# Mutating a minibinder against a Bacillales response regulator

Target, a response regulator from Bacillales: MTLSIMIVDDDVVSRSMLHDIIESCGIGELAGMAEGGIEGARMIMDLRPDVVLIDLLMPDQDGIETLAKLRHNGYTGKFIMISQVENKEMVGEAYQNGIEFFIHKPINRVEVEHVLSKVNDQWKYERYVLGNQAFHGQIKYGGIPSRIQRTNGS

Starting minibinder: MTPEEKEVLEMAEEALRESEEIVAAVKNTENLEEVEEALKALLDYVVYIGFLLNYAKEQGFSAEAIIKLVDVKRGAGNLYFEIYRLYKRLEAQ

In silico complex, binder last:
Amino acid sequence: MTLSIMIVDDDVVSRSMLHDIIESCGIGELAGMAEGGIEGARMIMDLRPDVVLIDLLMPDQDGIETLAKLRHNGYTGKFIMISQVENKEMVGEAYQNGIEFFIHKPINRVEVEHVLSKVNDQWKYERYVLGNQAFHGQIKYGGIPSRIQRTNGS
Amino acid sequence: MTPEEKEVLEMAEEALRESEEIVAAVKNTENLEEVEEALKALLDYVVYIGFLLNYAKEQGFSAEAIIKLVDVKRGAGNLYFEIYRLYKRLEAQ
């Protein structure tokens, strides 16, 4: 079972870099690429990818509007926004609209690979847990990173 | 809210509190490696809270519970961004 990934970005350099990262990191397969939000929304409804890497600022339809329309039409996949926008209110709006994570441009290979790895781990875990209807107390034990621990000084 | 809804929300809020502790621990550092490690940990918490939110949606949690979980995730995302800005400042040195 392999994570299906789509790219939606109007910038050819960004699409090429993300494509190269996906191909080299081995964390899933590229299902398609779109140059804008309107074409992207059509392709997403056809391909039903597991994850969409989407730019916020696109001339035809921005990433938040695209996400909102897809959710309205019943798409339930994961969104990772990748954008040069640093405005805290717009980043917050993206999270309010249900993105998994916001990556700031310029595109950093190590960051993208790390985000995809963690999203892939959670995607696999969700399929295992939700498919088995785990007892609610067991949610906190499965797939949850707890590497950062604090001790109360004594 | 139901007992299950309260439990899931508390798990998310605990993750947010742990994220706040990470930020406090590194906000004044000049050690780029420490900031990079913090970013990885903060990412893990954002993704974990996202899992809890997706679980809540699949289980049909109330609108009240979903709204609160979205707010927790937004808070964790904003903490990541705060440390990302620190990373950019230190990297530019």
């Amino acid at each position: 079972m392999t994570l299906s990934i789509m790219i939606v970005d109007d910038d050819v350099v960004s699409r090429s870099m993300l494509h190269d990262i996906i191909e080299s990191c081995g964390i899933g397969e590229l299902a398609g690429m779109a140059e804008g939000g309107i074409e992207g929304a059509r392709m997403i409804m056809d391909l039903r990818p597991d994850v969409v890497l989407i730019d916020l600022l696109m001339p035809d339809q921005d990433g938040i509007e695209t996400l909102a329309k897809l959710r309205h039409n019943g798409y339930t996949g994961k969104f990772i926004m990748i954008s040069q926008v640093e405005n805290k209110e717009m980043v917050g709006e993206a999270y309010q609209n249900g993105i998994e994570f916001f990556i700031h441009k310029p595109i950093n290979r190590v960051e993208v690979e790390h985000v995809l790895s963690k999203v892939n781990d959670q995607w696999k875990y969700e399929r295992y847990v939700l498919g088995n209807q785990a007892f609610h107390g067991q949610i906190k034990y499965g797939g949850i990173p707890s590497r950062i621990q604090r001790t109360n000084g004594s | 809210m139901t007992p299950e809804e309260k439990e899931v929300l508390e798990m998310a809020e605990e993750a947010l509190r742990e994220s706040e502790e990470i930020v406090a621990a590194v906000k004044n550092t000049e050690n780029l490696e420490e900031v990079e490690e913090a970013l990885k940990a903060l990412l893990d918490y954002v993704v974990y809270i996202g899992f809890l939110l997706n679980y809540a949606k699949e289980q049909g949690f109330s609108a009240e519970a979903i709204i609160k979980l979205v707010d927790v995730k937004r808070g964790a995302g904003n903490l990541y961004f705060e440390i990302y800005r620190l990373y950019k400042r230190l990297e530019a040195q």

None of these binders was made or tested, so every structure and binding effect described here is a prediction.

## Design 1: F81L

Q: Phe81, on binder helix 3, rests against target Glu86 and His104. What does F81L do?

A: It is predicted to strengthen binding, and this design becomes the incumbent, the base for further mutations. The binder repositions, and Leu81 keeps both partners while adding target Lys88 and Val91. Elsewhere, binder Val46 reaches target Tyr95, while binder Phe51 leaves target Ile139. A branched aliphatic side chain may fit here better than a flat ring.

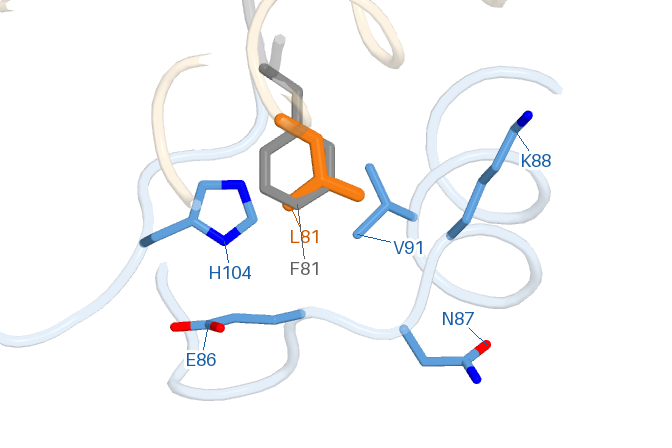
F81L beside target Glu86, Lys88, Val91 and His104, with the old side chain gray, the new one orange and target residues blue. Here and below, any dashes link polar atoms that lie close in one sampled model; the text follows the consensus of the predictions, so the two can differ.

## Design 2: E58H, Y80M and K88F

Q: Binder Glu58 has no lasting partner, Tyr80 touches target Phe101 and hydrogen-bonds to target Glu111, and binder Lys88 forms a salt bridge with target Glu86. How do E58H, Y80M and K88F fare together?

A: They are predicted to weaken binding greatly, so the incumbent stays. His58 meets target Leu130 and Phe88 meets target Pro106, but Met80 disengages. Losing the hydrogen bond and salt bridge may outweigh those gains, though no single mutation can be blamed.

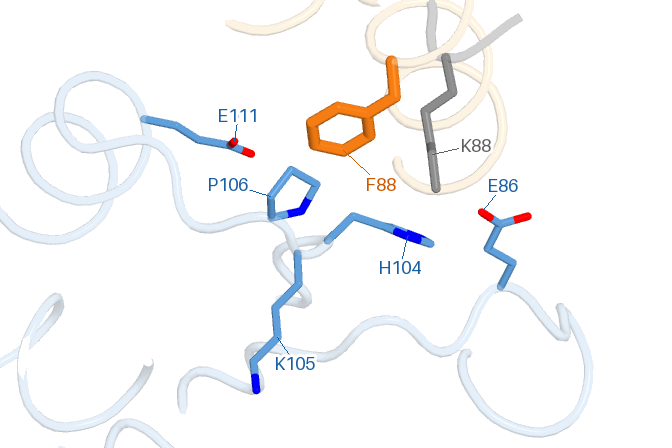
K88F with target Glu86, His104 and Pro106.

## Design 3: L43I

Q: Leu43, on binder helix 2, lies against target Phe101, His114 and Val115. What follows from L43I?

A: This mutation is predicted to improve binding greatly and joins F81L in the incumbent. Ile43 keeps the same neighbors, but the binder settles differently: its Val47 gains target Val119, and its Phe51 and Leu52 gain target Ile139. Branching closer to the backbone may seat the helix better along this hydrophobic surface.

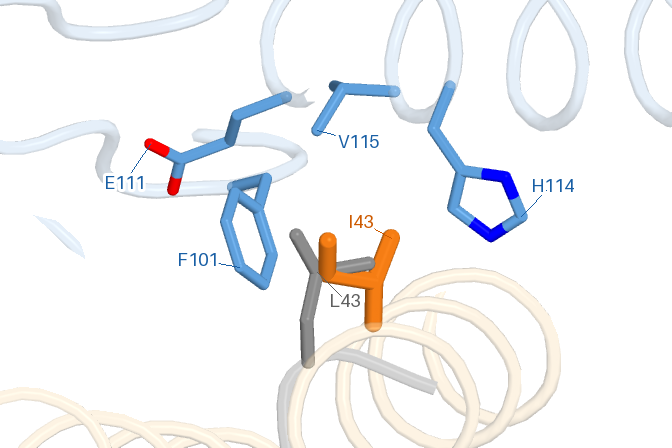
L43I among target Phe101, His114 and Val115.

## Design 4: E58R

Q: Glu58, on binder helix 2, now grazes target Leu130. Does reversing its charge with E58R matter?

A: Predicted binding is about the same, and the incumbent stands. Arg58 contacts target Leu130 and forms a salt bridge with target Glu126, which loses its hydrogen bond to binder Asn54. The gain and loss may cancel.

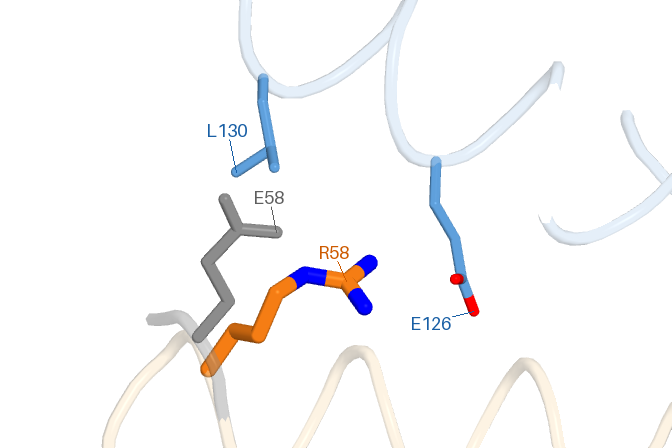
E58R near target Glu126 and Leu130.

## Design 5: Y45V, V46I and K73R

Q: Binder Tyr45 touches target Pro145, and Val46 touches target Tyr95 and Phe101. Binder Lys73 lies against target Tyr95, hydrogen-bonds to the target backbone at Ile99 and Glu100, and pairs with Glu100's charge. What do Y45V, V46I and K73R do?

A: The combination is predicted to impair binding and is dropped. Val45 loses contact, Ile46 keeps its partners, and Arg73 retains the salt bridge but not the backbone bond to target Glu100. Binder Phe51, Leu52 and Tyr55 all leave target Ile139. That lost packing may contribute, but the mutations' effects cannot be separated.

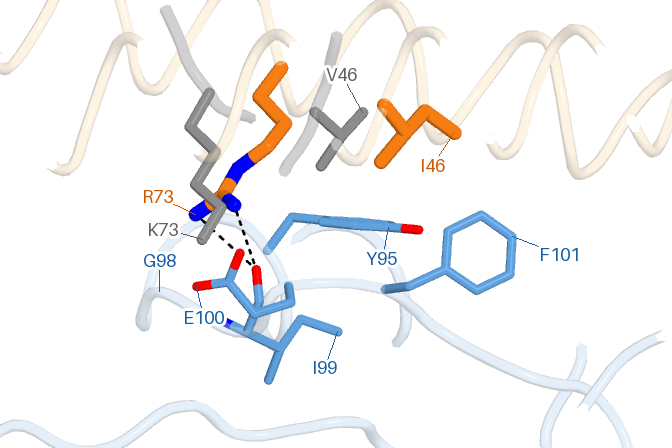
K73R and V46I with target Tyr95, Ile99, Glu100 and Phe101.

## Design 6: F51Y, Q59Y and Y80K

Q: Binder Phe51 sits among target Gln122, Tyr125, Glu126 and Ile139. Binder Gln59 hydrogen-bonds to target His136, and Tyr80 engages target Phe101 and Glu111. What comes of F51Y, Q59Y and Y80K?

A: Binding is predicted to weaken sharply, leaving the incumbent in place. Tyr51 keeps the same neighbors, while Tyr59 loses the hydrogen bond. Lys80 gains a salt bridge to target Glu111 and hydrogen bonds to target His104 and the Phe102 backbone. Stripping water from a new charge or hydroxyl may cost more than these bonds repay, though no mutation is isolated.

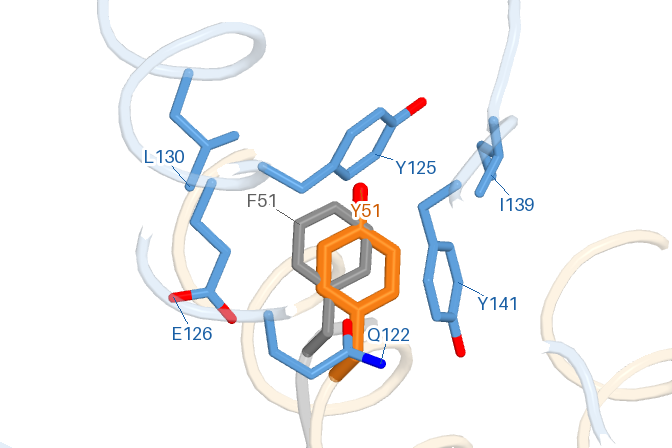
F51Y among target Gln122, Tyr125, Glu126 and Ile139.

## Design 7: E58Q

Q: Binder Glu58 only brushes target Leu130. What if E58Q removes its charge?

A: No real change in binding is predicted, so Glu58 stays. Gln58 rests more fully on target Leu130, apparently too peripheral a contact to matter.

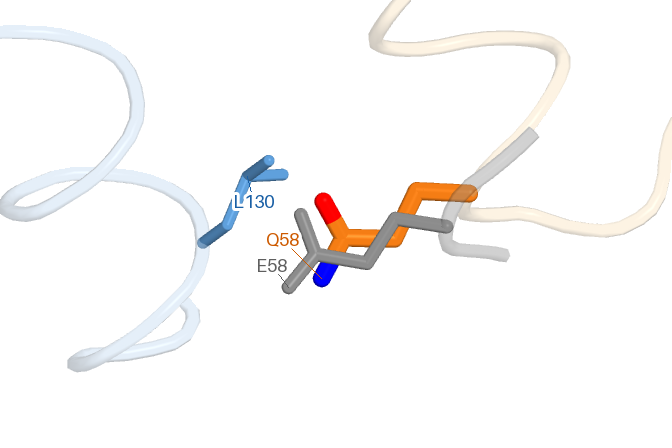
E58Q beside target Leu130.

## Design 8: V8F

Q: Val8, on binder helix 1, makes faint contact with target Ile139. How does V8F fare?

A: It leaves predicted binding essentially unchanged and is not kept. Phe8 finds no consistent partner, so its extra hydrophobic surface probably goes unused.

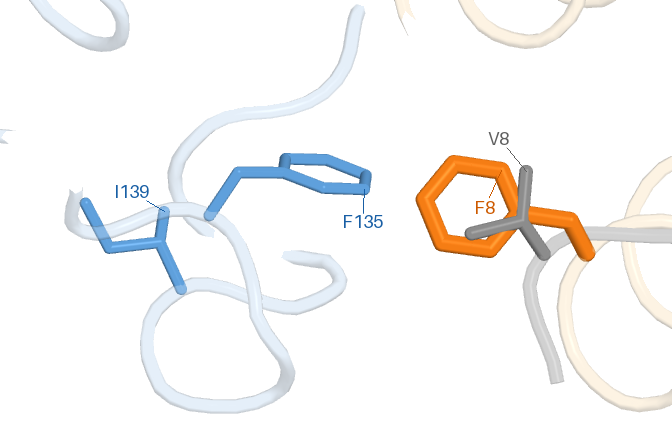
V8F with target Phe135 and Ile139.

## Design 9: Y48F

Q: Tyr48, on binder helix 2, skims target Gln122. What happens when Y48F removes its hydroxyl?

A: Predicted binding holds level, and the incumbent remains. Phe48 makes no stable contact, and binder Leu52 leaves target Ile139. The hydroxyl seems dispensable.

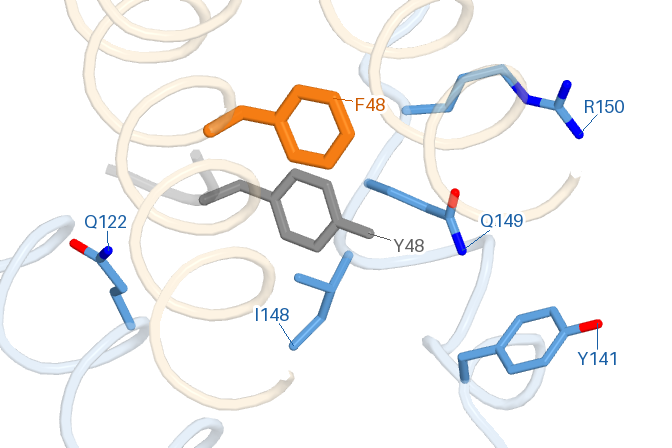
Y48F with target Gln122, Tyr141 and Ile148.

## Design 10: K73Y

Q: Lys73, on binder helix 3, engages the target's Tyr95 ring, Glu100 charge, and backbone at Ile99 and Glu100. What is the effect of K73Y?

A: The mutation is predicted to impair binding severely and is discarded. Tyr73 keeps the ring contact and backbone bonds but loses the salt bridge and packing with target Glu100. Binder Arg74 also leaves target Tyr95. The long, rigid side chain may fit poorly here, and the lost charge need not be the cause.

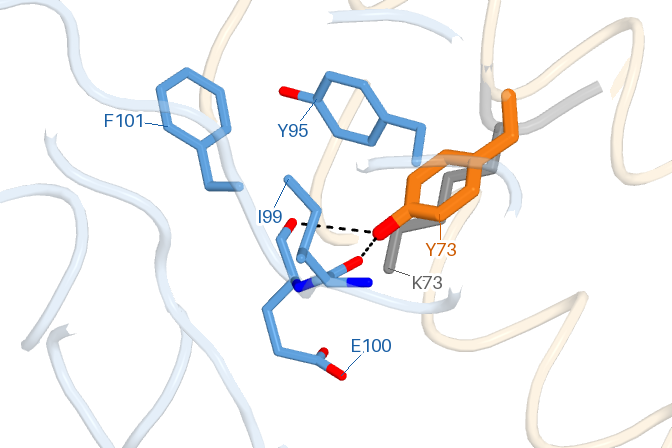
K73Y beside target Tyr95, Ile99 and Glu100.

## Design 11: E7H

Q: Glu7, on binder helix 1, has no regular target partner in the incumbent. What does E7H change?

A: Binding is predicted to stay much the same, so Glu7 is retained. His7 is also unengaged. The binder moves, and its Lys73 salt bridge to target Glu100 is among the contacts lost, suggesting that this charge pair is not essential.

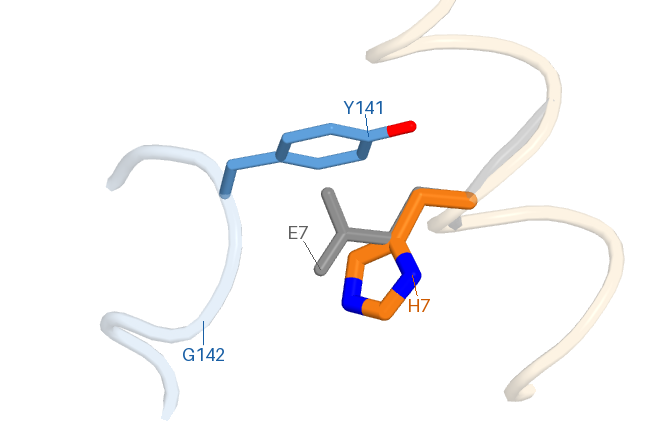
E7H with target Tyr141 and Gly142, the old binder overlaid on the new pose.

## Design 12: A38G, A41R and G77L

Q: Ala38 and Ala41, on binder helix 2, make no sustained contact, while Gly77, on helix 3, lightly meets target Tyr95. What do A38G, A41R and G77L do?

A: Together they are predicted to weaken binding drastically, and none is kept. The binder cannot be placed reliably, so its new contacts are unknown. Leucine may collide with the target where glycine allows a close approach, but a helix-loosening Gly38 or bulky Arg41 could also be responsible.

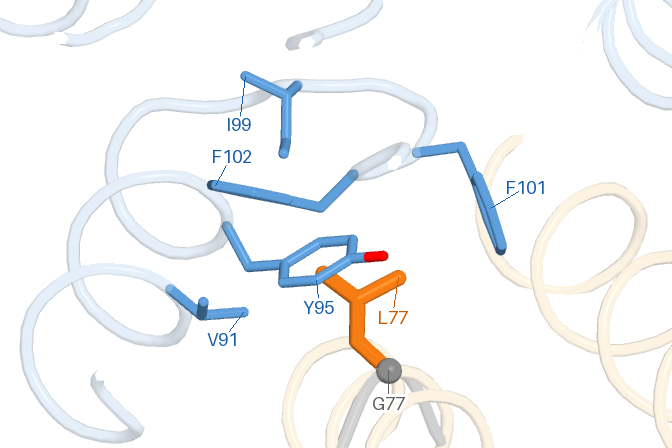
G77L with target Val91, Tyr95 and Phe101, the variant overlaid on the incumbent's pose.

## Design 13: V46A

Q: Val46, on binder helix 2, contacts target Tyr95 and Phe101. How does trimming it with V46A turn out?

A: It is predicted to impair binding greatly, so valine stays. Ala46 still reaches target Phe101 but no longer Tyr95. Valine's methyl groups probably fill space between these rings that alanine leaves empty.

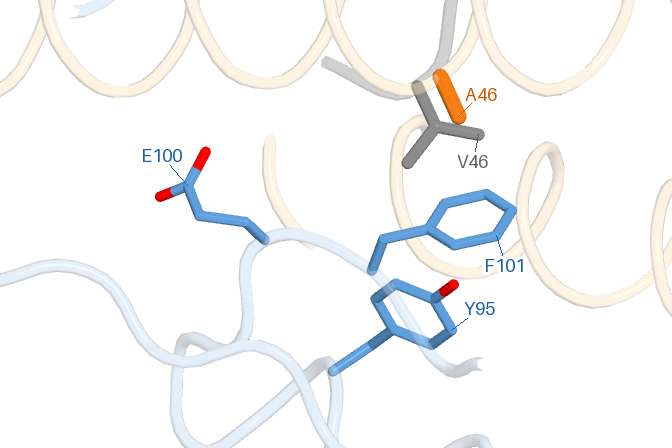
V46A with target Tyr95 and Phe101.

## Design 14: A38I

Q: Binder Ala38 lacks a persistent target contact. Does enlarging it with A38I make a difference?

A: Predicted binding hardly moves, and the incumbent holds. Ile38 just grazes target Arg147, probably burying too little surface to count.

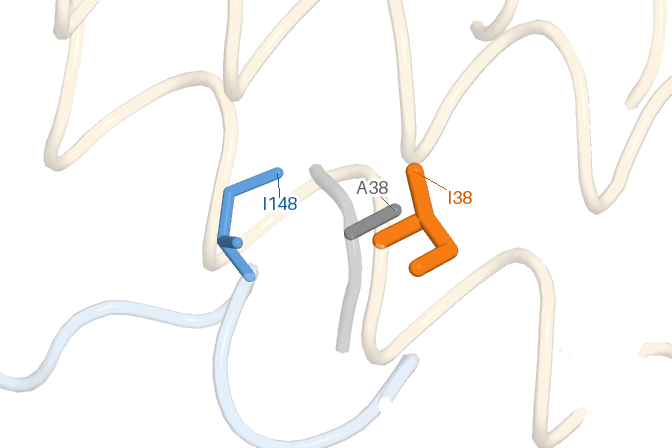
A38I with target Ile148.

## Design 15: I43V

Q: Binder Ile43 nestles against target Phe101, His114 and Val115. What does shortening it with I43V do?

A: The design is about level with the incumbent in predicted binding, and Ile43 stays. Val43 keeps the same partners. Both residues branch at the beta carbon, unlike leucine, so shape may matter more here than size.

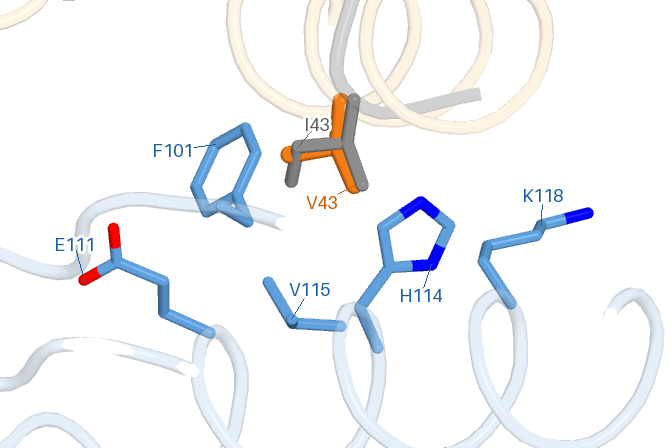
I43V among target Phe101, His114 and Val115.

## Design 16: E58R, K73H and R85Q

Q: Binder Glu58 brushes target Leu130, and Lys73 engages target Tyr95, Ile99 and Glu100. Arg85, on binder helix 3, hydrogen-bonds to the backbone of target Glu86. What results from E58R, K73H and R85Q?

A: The set is predicted to strengthen binding and enters the incumbent. Arg58 skims target Glu126, and Gln85 preserves the backbone bond. His73 touches target Tyr95 and Glu100 and bonds to the latter's backbone, giving up the salt bridge and the Ile99 bond. These contacts do not explain the gain. E58R alone makes little difference, but no individual mutation can be credited.

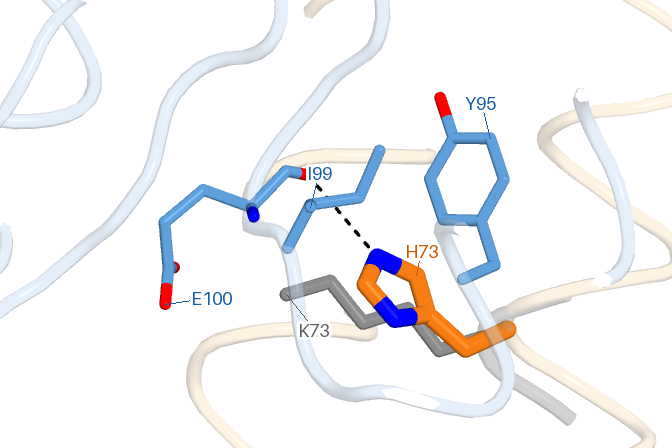
K73H beside target Tyr95, Ile99 and Glu100.

## What this target wants from a binder

The best design carries L43I, E58R, K73H, F81L and R85Q, which together are predicted to improve binding greatly over the start.

Final sequence: MTPEEKEVLEMAEEALRESEEIVAAVKNTENLEEVEEALKALIDYVVYIGFLLNYAKRQGFSAEAIIKLVDVHRGAGNLYLEIYQLYKRLEAQ

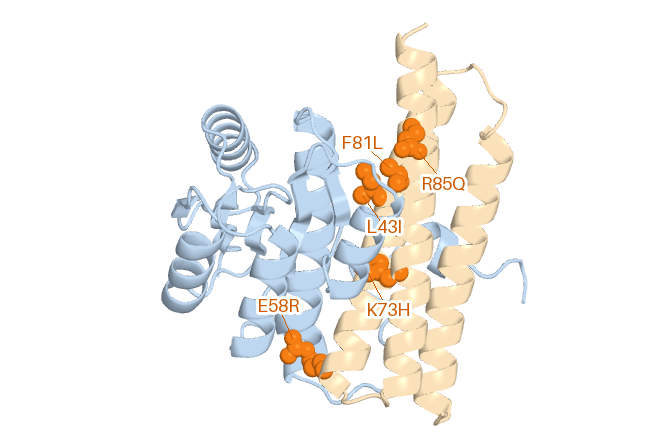
The final complex, with the target pale blue, the binder pale orange and side chains that differ from the start as orange spheres.

Binder helices 2 and 3 carry the interface. The predictions favor well-fitted aliphatic side chains: isoleucine or valine at 43 against target Phe101, His114 and Val115; valine at 46 spanning target Tyr95 and Phe101; and leucine over phenylalanine at 81, near target Val91 and His104. Binder Phe51, Leu52 and Tyr55 extend the packing to target Ile139.

At binder position 73, the favored designs have lysine or histidine, touching target Tyr95 and Glu100 and bonding to the backbone, with the salt bridge apparently optional. They also retain binder Gly77, Tyr80 and Lys88, although the evidence for these comes only from combined mutations.

The predictions argue against alanine at 46 and tyrosine at 73. The single mutations tried at binder positions 7, 8, 38, 48 and 58 offer little, and an added salt bridge does not ensure stronger predicted binding.